# Editing a minibinder against a Uma2 family endonuclease

The target, a Uma2 family endonuclease from Cytophagales (possibly one domain of it): METLVTSLSDYELERGKPMPSTVHAFIQGNLVYELKDRYRKEFTILPEINLNLPGGRPTVPDLAVYSRFEVDVRHDIIYRTDAPLITIEILSPRQNLQDLIEKTDQYFAAGVQSCWIVIPGLKAIAVYHQPGTYDFFTEASALKDRNLPIELPVSTVFG

The starting binder, 65 residues long: NALVISEGGFSLSPDANDEELDLAVDQLVSYIQREDGETEEEAKKRVRKILKIFLDAARAAQAKQ

This is the structural model for those sequences.
Amino acid sequence: METLVTSLSDYELERGKPMPSTVHAFIQGNLVYELKDRYRKEFTILPEINLNLPGGRPTVPDLAVYSRFEVDVRHDIIYRTDAPLITIEILSPRQNLQDLIEKTDQYFAAGVQSCWIVIPGLKAIAVYHQPGTYDFFTEASALKDRNLPIELPVSTVFG
Amino acid sequence: NALVISEGGFSLSPDANDEELDLAVDQLVSYIQREDGETEEEAKKRVRKILKIFLDAARAAQAKQ
Repeated sequence: METLVTSLSDYELERGKPMPSTVHAFIQGNLVYELKDRYRKEFTILPEINLNLPGGRPTVPDLAVYSRFEVDVRHDIIYRTDAPLITIEILSPRQNLQDLIEKTDQYFAAGVQSCWIVIPGLKAIAVYHQPGTYDFFTEASALKDRNLPIELPVSTVFG
Repeated sequence: NALVISEGGFSLSPDANDEELDLAVDQLVSYIQREDGETEEEAKKRVRKILKIFLDAARAAQAKQ
């Protein structure tokens, strides 16, 4: 059978994040769909994009939201150095929540406008609109980003 | 204000004190689904641990400014 355990560990070490779980993948798929369905004319939604932002360590957020641009398949970009408008991180079972929260400071310092942290165990989303200050949304509410014209029923993220 | 309660959520800033944190905990517990066999007190403890992590991280970032 397969002897690729080392390569899976190498994957986690290289990206600085654990392998995704079924719950993480499910939520990520929902977010990509719901954001694109509502906002593809205004925004470009990039899952798992490599960010090499000034002043910080390289990161791979679960999703990045940019102002709309046309993707050029003939001139591909592997590492983006321009800050997205929004970073979205989905807490996985093996991740440390404090590490994700600390990443928001790095993102804001690099010019990101909002940082979302999705907490599957609470079916809730924290939306940081500035360092250290956030709005907390549950399935009973619609997420409303203070800095960008994005609204989303929280239930669609988890359903 | 450091805490603002809303329908189905809240906003919290790093200036929140323990009393405001506990009010945010109460708000969140009223809207989330409990885990199997979890009492309300157990849910409050679980939620408080999570929200305390957010608050402590915000305070640490603020102290670096």

All structures and binding effects described here were inferred by computation, not observed in experiments.

The starting binder met the target in two ways. Its second strand paired with a target strand, with backbone hydrogen bonds from binder Phe10 and Leu12 to target Phe136 and Tyr134. Its second helix laid Phe54 against a largely hydrophobic target patch of Leu97, Ile101, Ile119, Ala126, Tyr128, Tyr134 and Phe136. Each mutant was made from, and compared with, the best design so far, called the working design.

## I50T

I50T left predicted affinity about the same. In the binder's second helix, threonine rested against target Leu122 as isoleucine had, suggesting that this contact tolerated a smaller, more polar side chain. The working design kept Ile50.

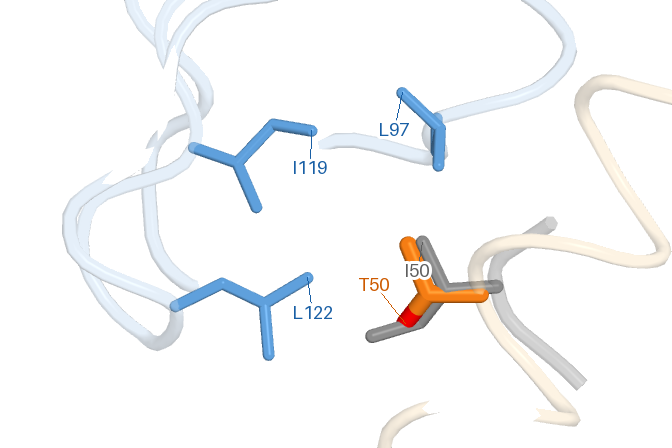
I50T beside target Leu97, Ile119 and Leu122, with the old side chain gray, the new one orange and target residues blue. Dashes in these pictures mark polar contacts in a single prediction; the description keeps to bonds found in a majority of the models.

## G9A

With G9A, predicted affinity increased, and the edit entered the working design. Gly9, in the binder's pairing strand, had only grazed target Phe136, whereas alanine packed against target Phe137. Its methyl group probably added hydrophobic contact and may also have steadied the strand.

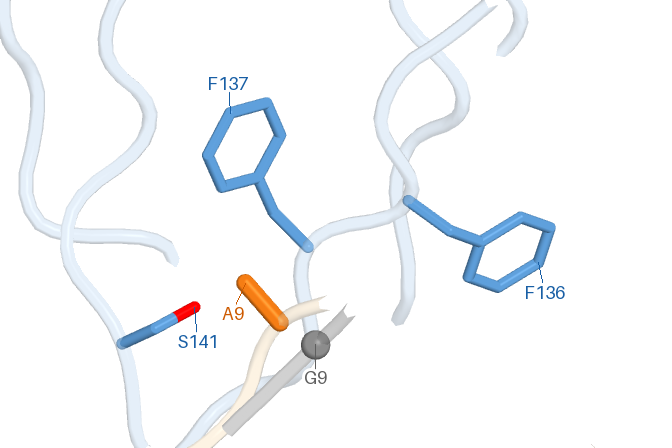
G9A with target Phe136, Phe137 and Ser141.

## A61S

A61S made no clear difference to predicted binding and was dropped. Ala61, late in the second helix, had brushed target Gly132. Serine reached target Asp105 and Pro131 too, but only faintly, while binder Ser11 and Ala58 lost their packing.

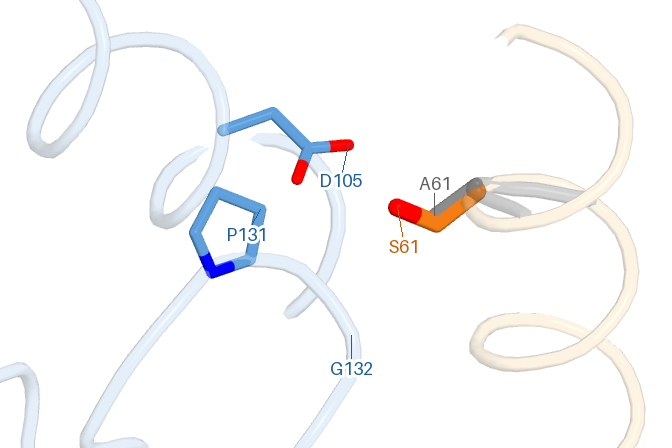
A61S near target Asp105, Pro131 and Gly132.

## A9D and A58N

Together, A9D and A58N gave a poorer predicted binder, and neither was kept. Asp9 still met target Phe137 and hydrogen-bonded to target Ser141, but binder Gly8 lost its own bond to that serine. In the second helix, Asn58 added hydrogen bonds to target Tyr128 and the Gly132 backbone. These bonds may not have repaid the cost of stripping water from polar groups, though neither edit could be blamed individually.

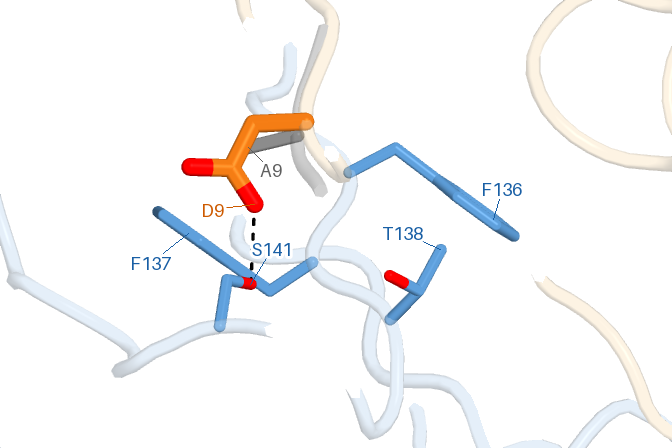
A9D among target Phe136, Phe137, Thr138 and Ser141.

## A58F

Predicted affinity decreased sharply with A58F, so alanine stayed. It had sat against Gly132 in a target loop. Phenylalanine also reached target Pro131, but binder Ile32 lost contact with target Leu122. The ring was probably too bulky to fit without shifting the binder.

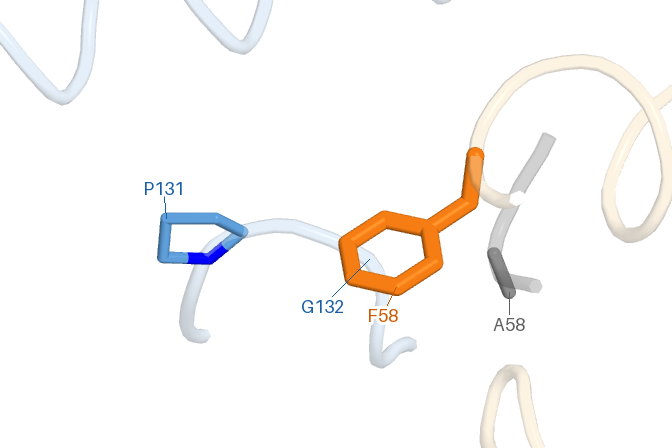
A58F against target Pro131 and Gly132.

## F54I

F54I decreased predicted affinity and was rejected. Phenylalanine had spanned the target's hydrophobic patch, of which isoleucine reached only Leu97 and Tyr134. In this design, the shorter, branched side chain apparently left too much of the patch uncovered.

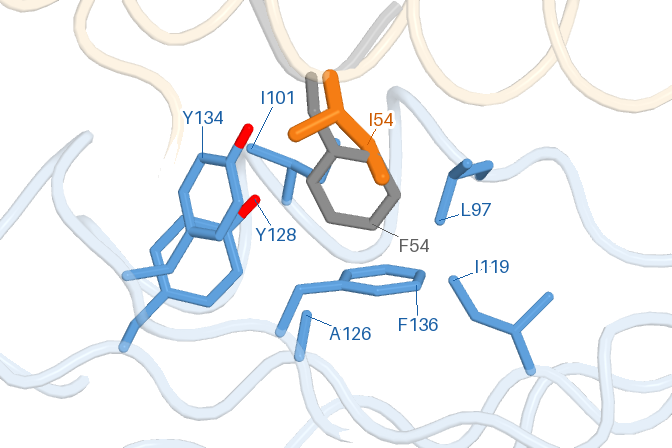
F54I with target Leu97, Ile101, Ile119, Ala126, Tyr128, Tyr134 and Phe136.

## G8Q and Q65W

The mutant carrying G8Q and Q65W was a much poorer predicted binder and was discarded. In the loop before the pairing strand, Gln8 kept the bond to target Ser141 and gained one to the target Ala142 backbone, but lost glycine's bonds to target Thr138. At the binder's end, Trp65 gave up a glancing contact with target Pro131. Glycine's backbone freedom may have mattered, but the edits were not tested separately.

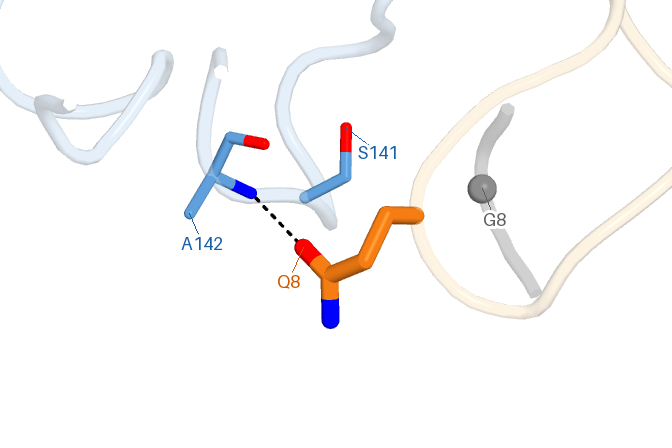
G8Q near target Ser141 and Ala142, with the old binder laid onto the new pose.

## A9G and N17D

Combining A9G with N17D decreased predicted affinity, and the working design stood. Gly9 traded packing against target Phe137 for a faint touch on Phe136. Binder loop residue 17 made no lasting target contact in either form. Given the earlier G9A result, the missing methyl group was the likelier cause.

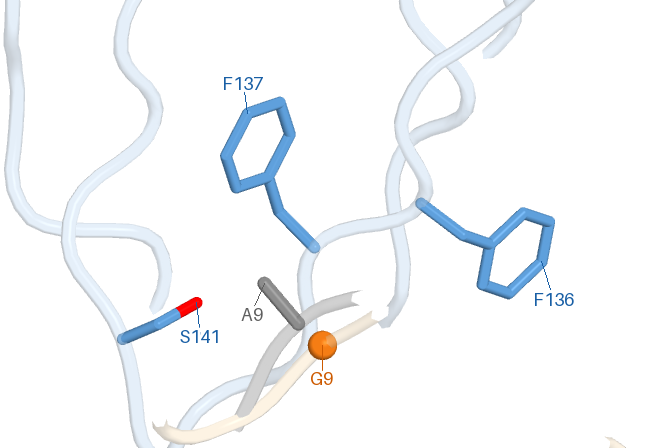
A9G beside target Phe136, Phe137 and Ser141.

## S11T and I32V

Predicted affinity hardly moved with S11T and I32V, and neither was adopted. Ser11, in the pairing strand, had lain against target Asp135, whereas threonine only skimmed target Tyr134, Asp135 and Arg146. Val32 preserved its loop's contact with target Leu122, although neighbouring Gln33 lost a hydrogen bond to target Lys123.

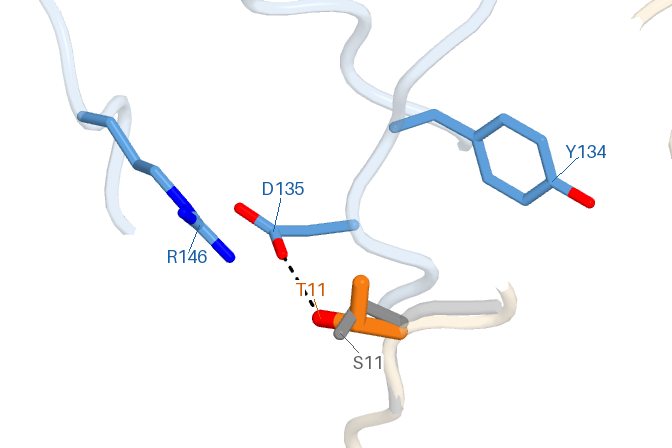
S11T with target Tyr134, Asp135 and Arg146.

## P14Q

P14Q produced a poorer predicted binder, so proline remained. Just past the pairing strand, Pro14 had lightly touched target Gly132, while glutamine hydrogen-bonded to target Thr133. The contacts did not explain the loss, but proline's rigidity may have helped shape the binder's loop.

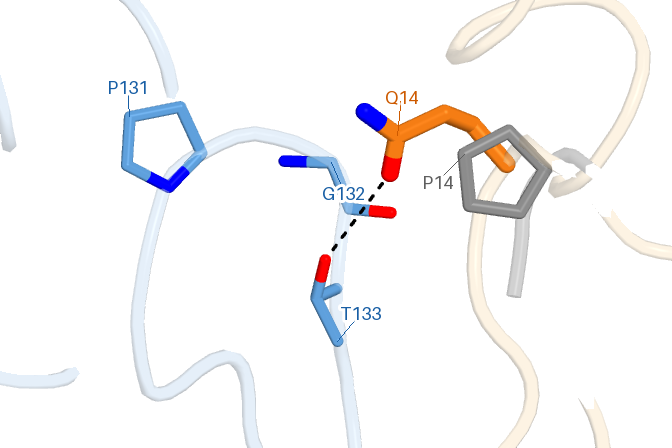
P14Q near target Pro131, Gly132 and Thr133.

## A9E and L51R

A9E with L51R greatly decreased predicted affinity, and both were rejected. Ala9 and second-helix Leu51 had packed against target Phe137 and Phe136, respectively. The mutant could not be placed reliably on the target, so its contacts were unknown. Charged side chains plausibly suited this aromatic surface badly.

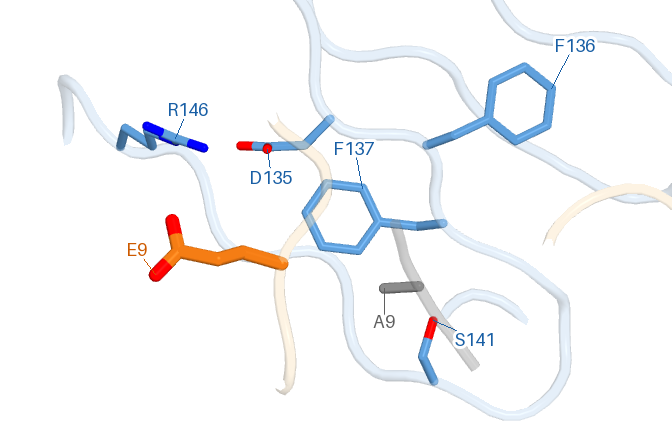
A9E near target Asp135, Phe136, Phe137, Ser141 and Arg146, with the mutant laid onto the earlier design's pose.

## L28V and A58S

L28V and A58S yielded a better predicted binder, which became the working design. In the first helix, Val28 kept leucine's contact with target Phe136 but not with Thr138. Ser58 stayed against target Gly132 and added a hydrogen bond to its backbone. Binder Ile53 gained contact with target Gln98, while binder Phe54 lost target Phe136. Serine may have supplied a bond without crowding the loop, though its contribution was not isolated.

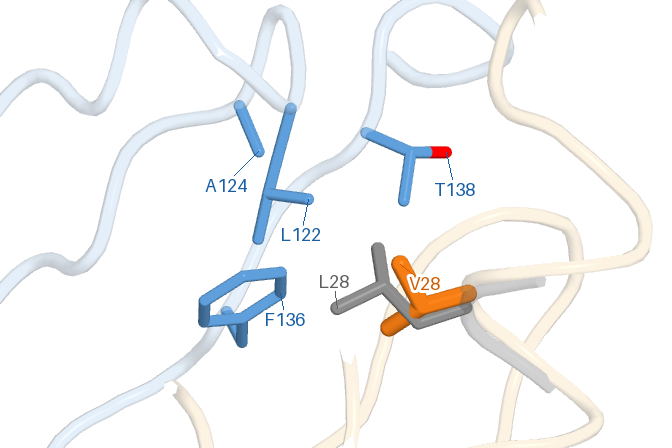
L28V with target Leu122, Ala124, Phe136 and Thr138.

## Y31W

After Y31W, predicted affinity was essentially unchanged. Either aromatic residue in the binder's first helix lay against target Thr138 and Ala140, so the larger ring found no new partner. Tyrosine was retained.

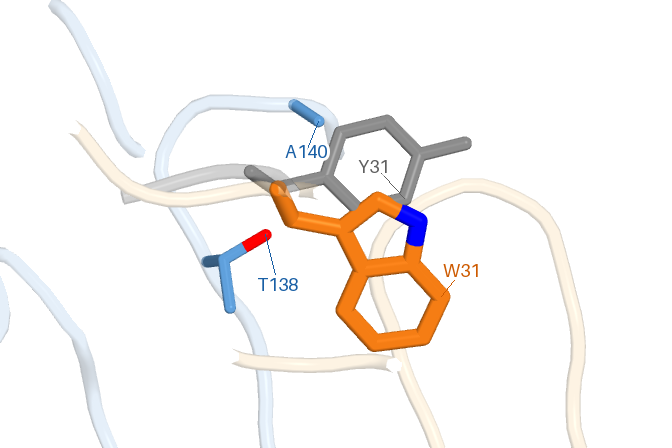
Y31W against target Thr138 and Ala140.

## F54M and A61V

Predicted affinity increased with F54M and A61V, and both were carried forward. Flexible Met54 kept target Leu97, Ile101, Ile119 and Tyr134, giving up Ala126 and Tyr128 but reaching Phe136. Val61 packed against target Asp105 and Pro131, where alanine had merely brushed Gly132. Binder Phe10 also gained target Tyr134, and binder Ser11 now hydrogen-bonded to target Asp135 and Arg146. Either edit, or both, may have seated the binder more snugly.

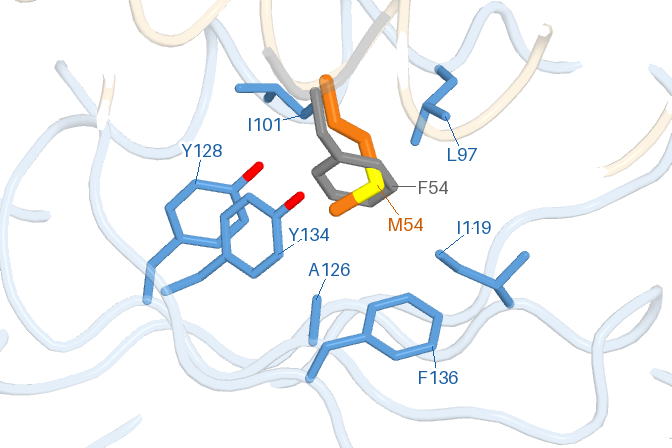
F54M among target Leu97, Ile101, Ile119, Ala126, Tyr128, Tyr134 and Phe136.

## M54I

M54I gave a comparable predicted binder, and methionine stayed. Isoleucine held target Leu97, Ile101 and Tyr134 but lost Ile119 and Phe136. Unlike the earlier Ile54, it reached Ile101. The intervening edits may have made broad coverage of the patch less important.

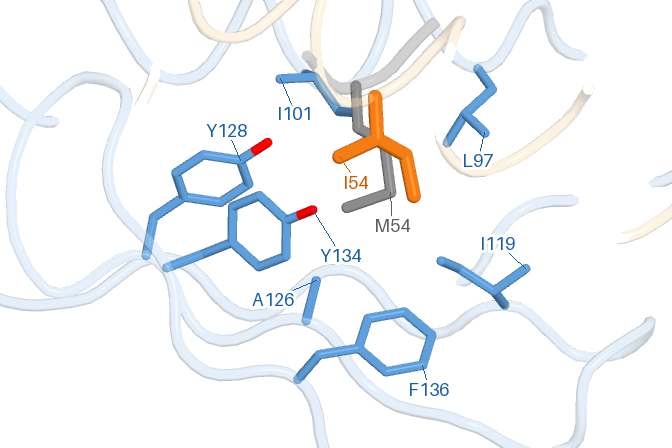
M54I with target residues including Leu97, Ile101, Ile119, Tyr134 and Phe136.

## I50V

I50V had little effect on predicted affinity and was not kept. Valine maintained contact with target Leu122 and added Ile119. As with threonine, a smaller branched side chain seemed sufficient here.

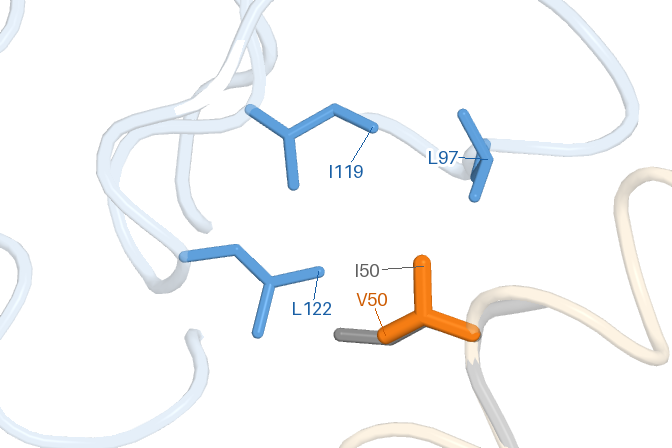
I50V beside target Leu97, Ile119 and Leu122.

## A9E and S58R

Pairing A9E with S58R made a far poorer predicted binder, which was set aside. Glu9 kept target Phe137 and added Ser141. Arg58 formed a salt bridge with target Asp105 and lay against Pro131 and Gly132, but lacked serine's bond to the backbone. Binder Met54 lost target Ile119 and Phe136, and binder Val61 lost target Pro131. Bulk at position 58 may again have disturbed the fit, although glutamate could also have contributed.

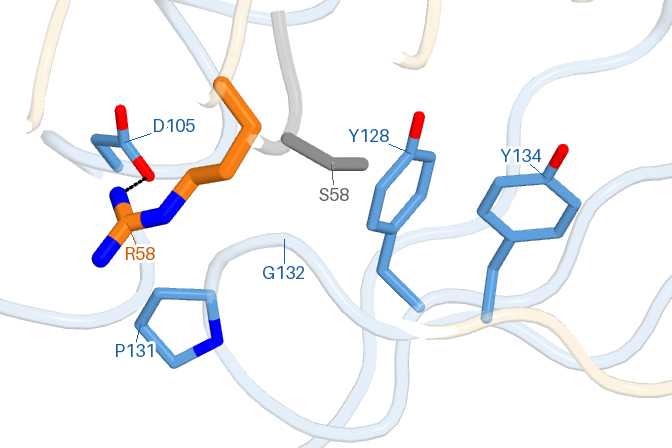
S58R near target Asp105, Tyr128, Pro131, Gly132 and Tyr134.

## A9L

A9L decreased predicted affinity, so alanine was retained. Leucine still packed against target Phe137, but binder Gly8 lost its backbone pairing with target Thr138, binder Ser11 its bond to target Arg146, and binder Leu51 its contact with target Phe136. The larger side chain probably displaced its neighbours.

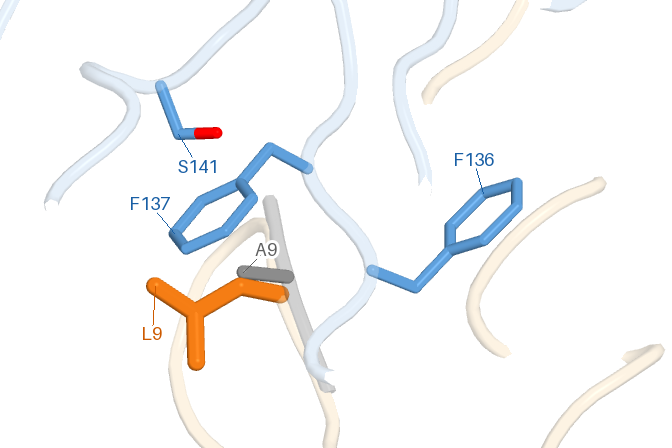
A9L with target Phe136, Phe137 and Ser141.

## F10V and M54F

With F10V and M54F, predicted affinity decreased, and neither edit was kept. Val10 preserved packing and backbone pairing with target Phe136 but lost Tyr134. Phe54 regained target Ala126 and Tyr128 at the expense of Phe136. Binder Leu12 lost both its backbone bond and its packing with target Tyr134, and binder Ser11 lost target Arg146. Loosened strand pairing was a plausible cause, attributable to either edit.

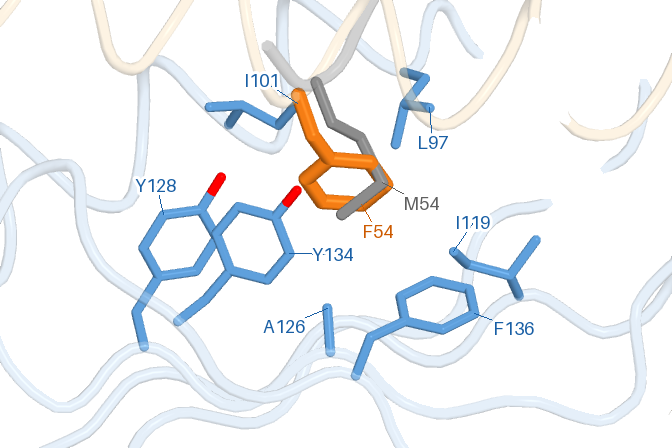
M54F among target Leu97, Ile101, Ile119, Ala126, Tyr128, Tyr134 and Phe136.

## The final design and what the target wanted

The best design overall: NALVISEGAFSLSPDANDEELDLAVDQVVSYIQREDGETEEEAKKRVRKILKIMLDASRAVQAKQ

It carried G9A, L28V, F54M, A58S and A61V, and was a far better predicted binder than the start, with a confidently modelled interface.

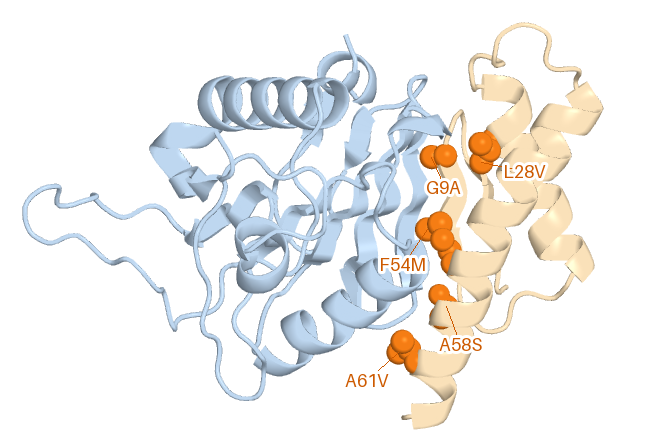
The final complex, with the target pale blue, the binder pale orange and side chains that differ from the start as orange spheres.

The predictions favored an intact binder strand paired along target Tyr134 to Thr138. Binder Gly8, Phe10 and Leu12 supplied the backbone bonds, the latter two also packing against target aromatic rings, while Ser11 bonded to target Asp135 and Arg146. Binder position 9 did best with alanine, ahead of both glycine and leucine.

They also favored hydrophobic cover from the binder's helices: Met54 on the central patch, with isoleucine comparable only in the later design, and Val28 and Leu51 on target Phe136. Beside the target's Pro131–Gly132 loop, the preferred design had small, hydrogen-bonding Ser58 and nonpolar Val61, though each arrived with another edit. Binder positions 31, 32 and 50 tolerated the modest changes tried.

The predictions disfavored bulk at binder positions 9 and 58, and glutamine in place of Pro14. Paired edits also cautioned against charge at positions 9 and 51 and against replacing Gly8 or Phe10. An added hydrogen bond or salt bridge did not ensure higher predicted affinity, so each was best weighed against the contacts lost around it.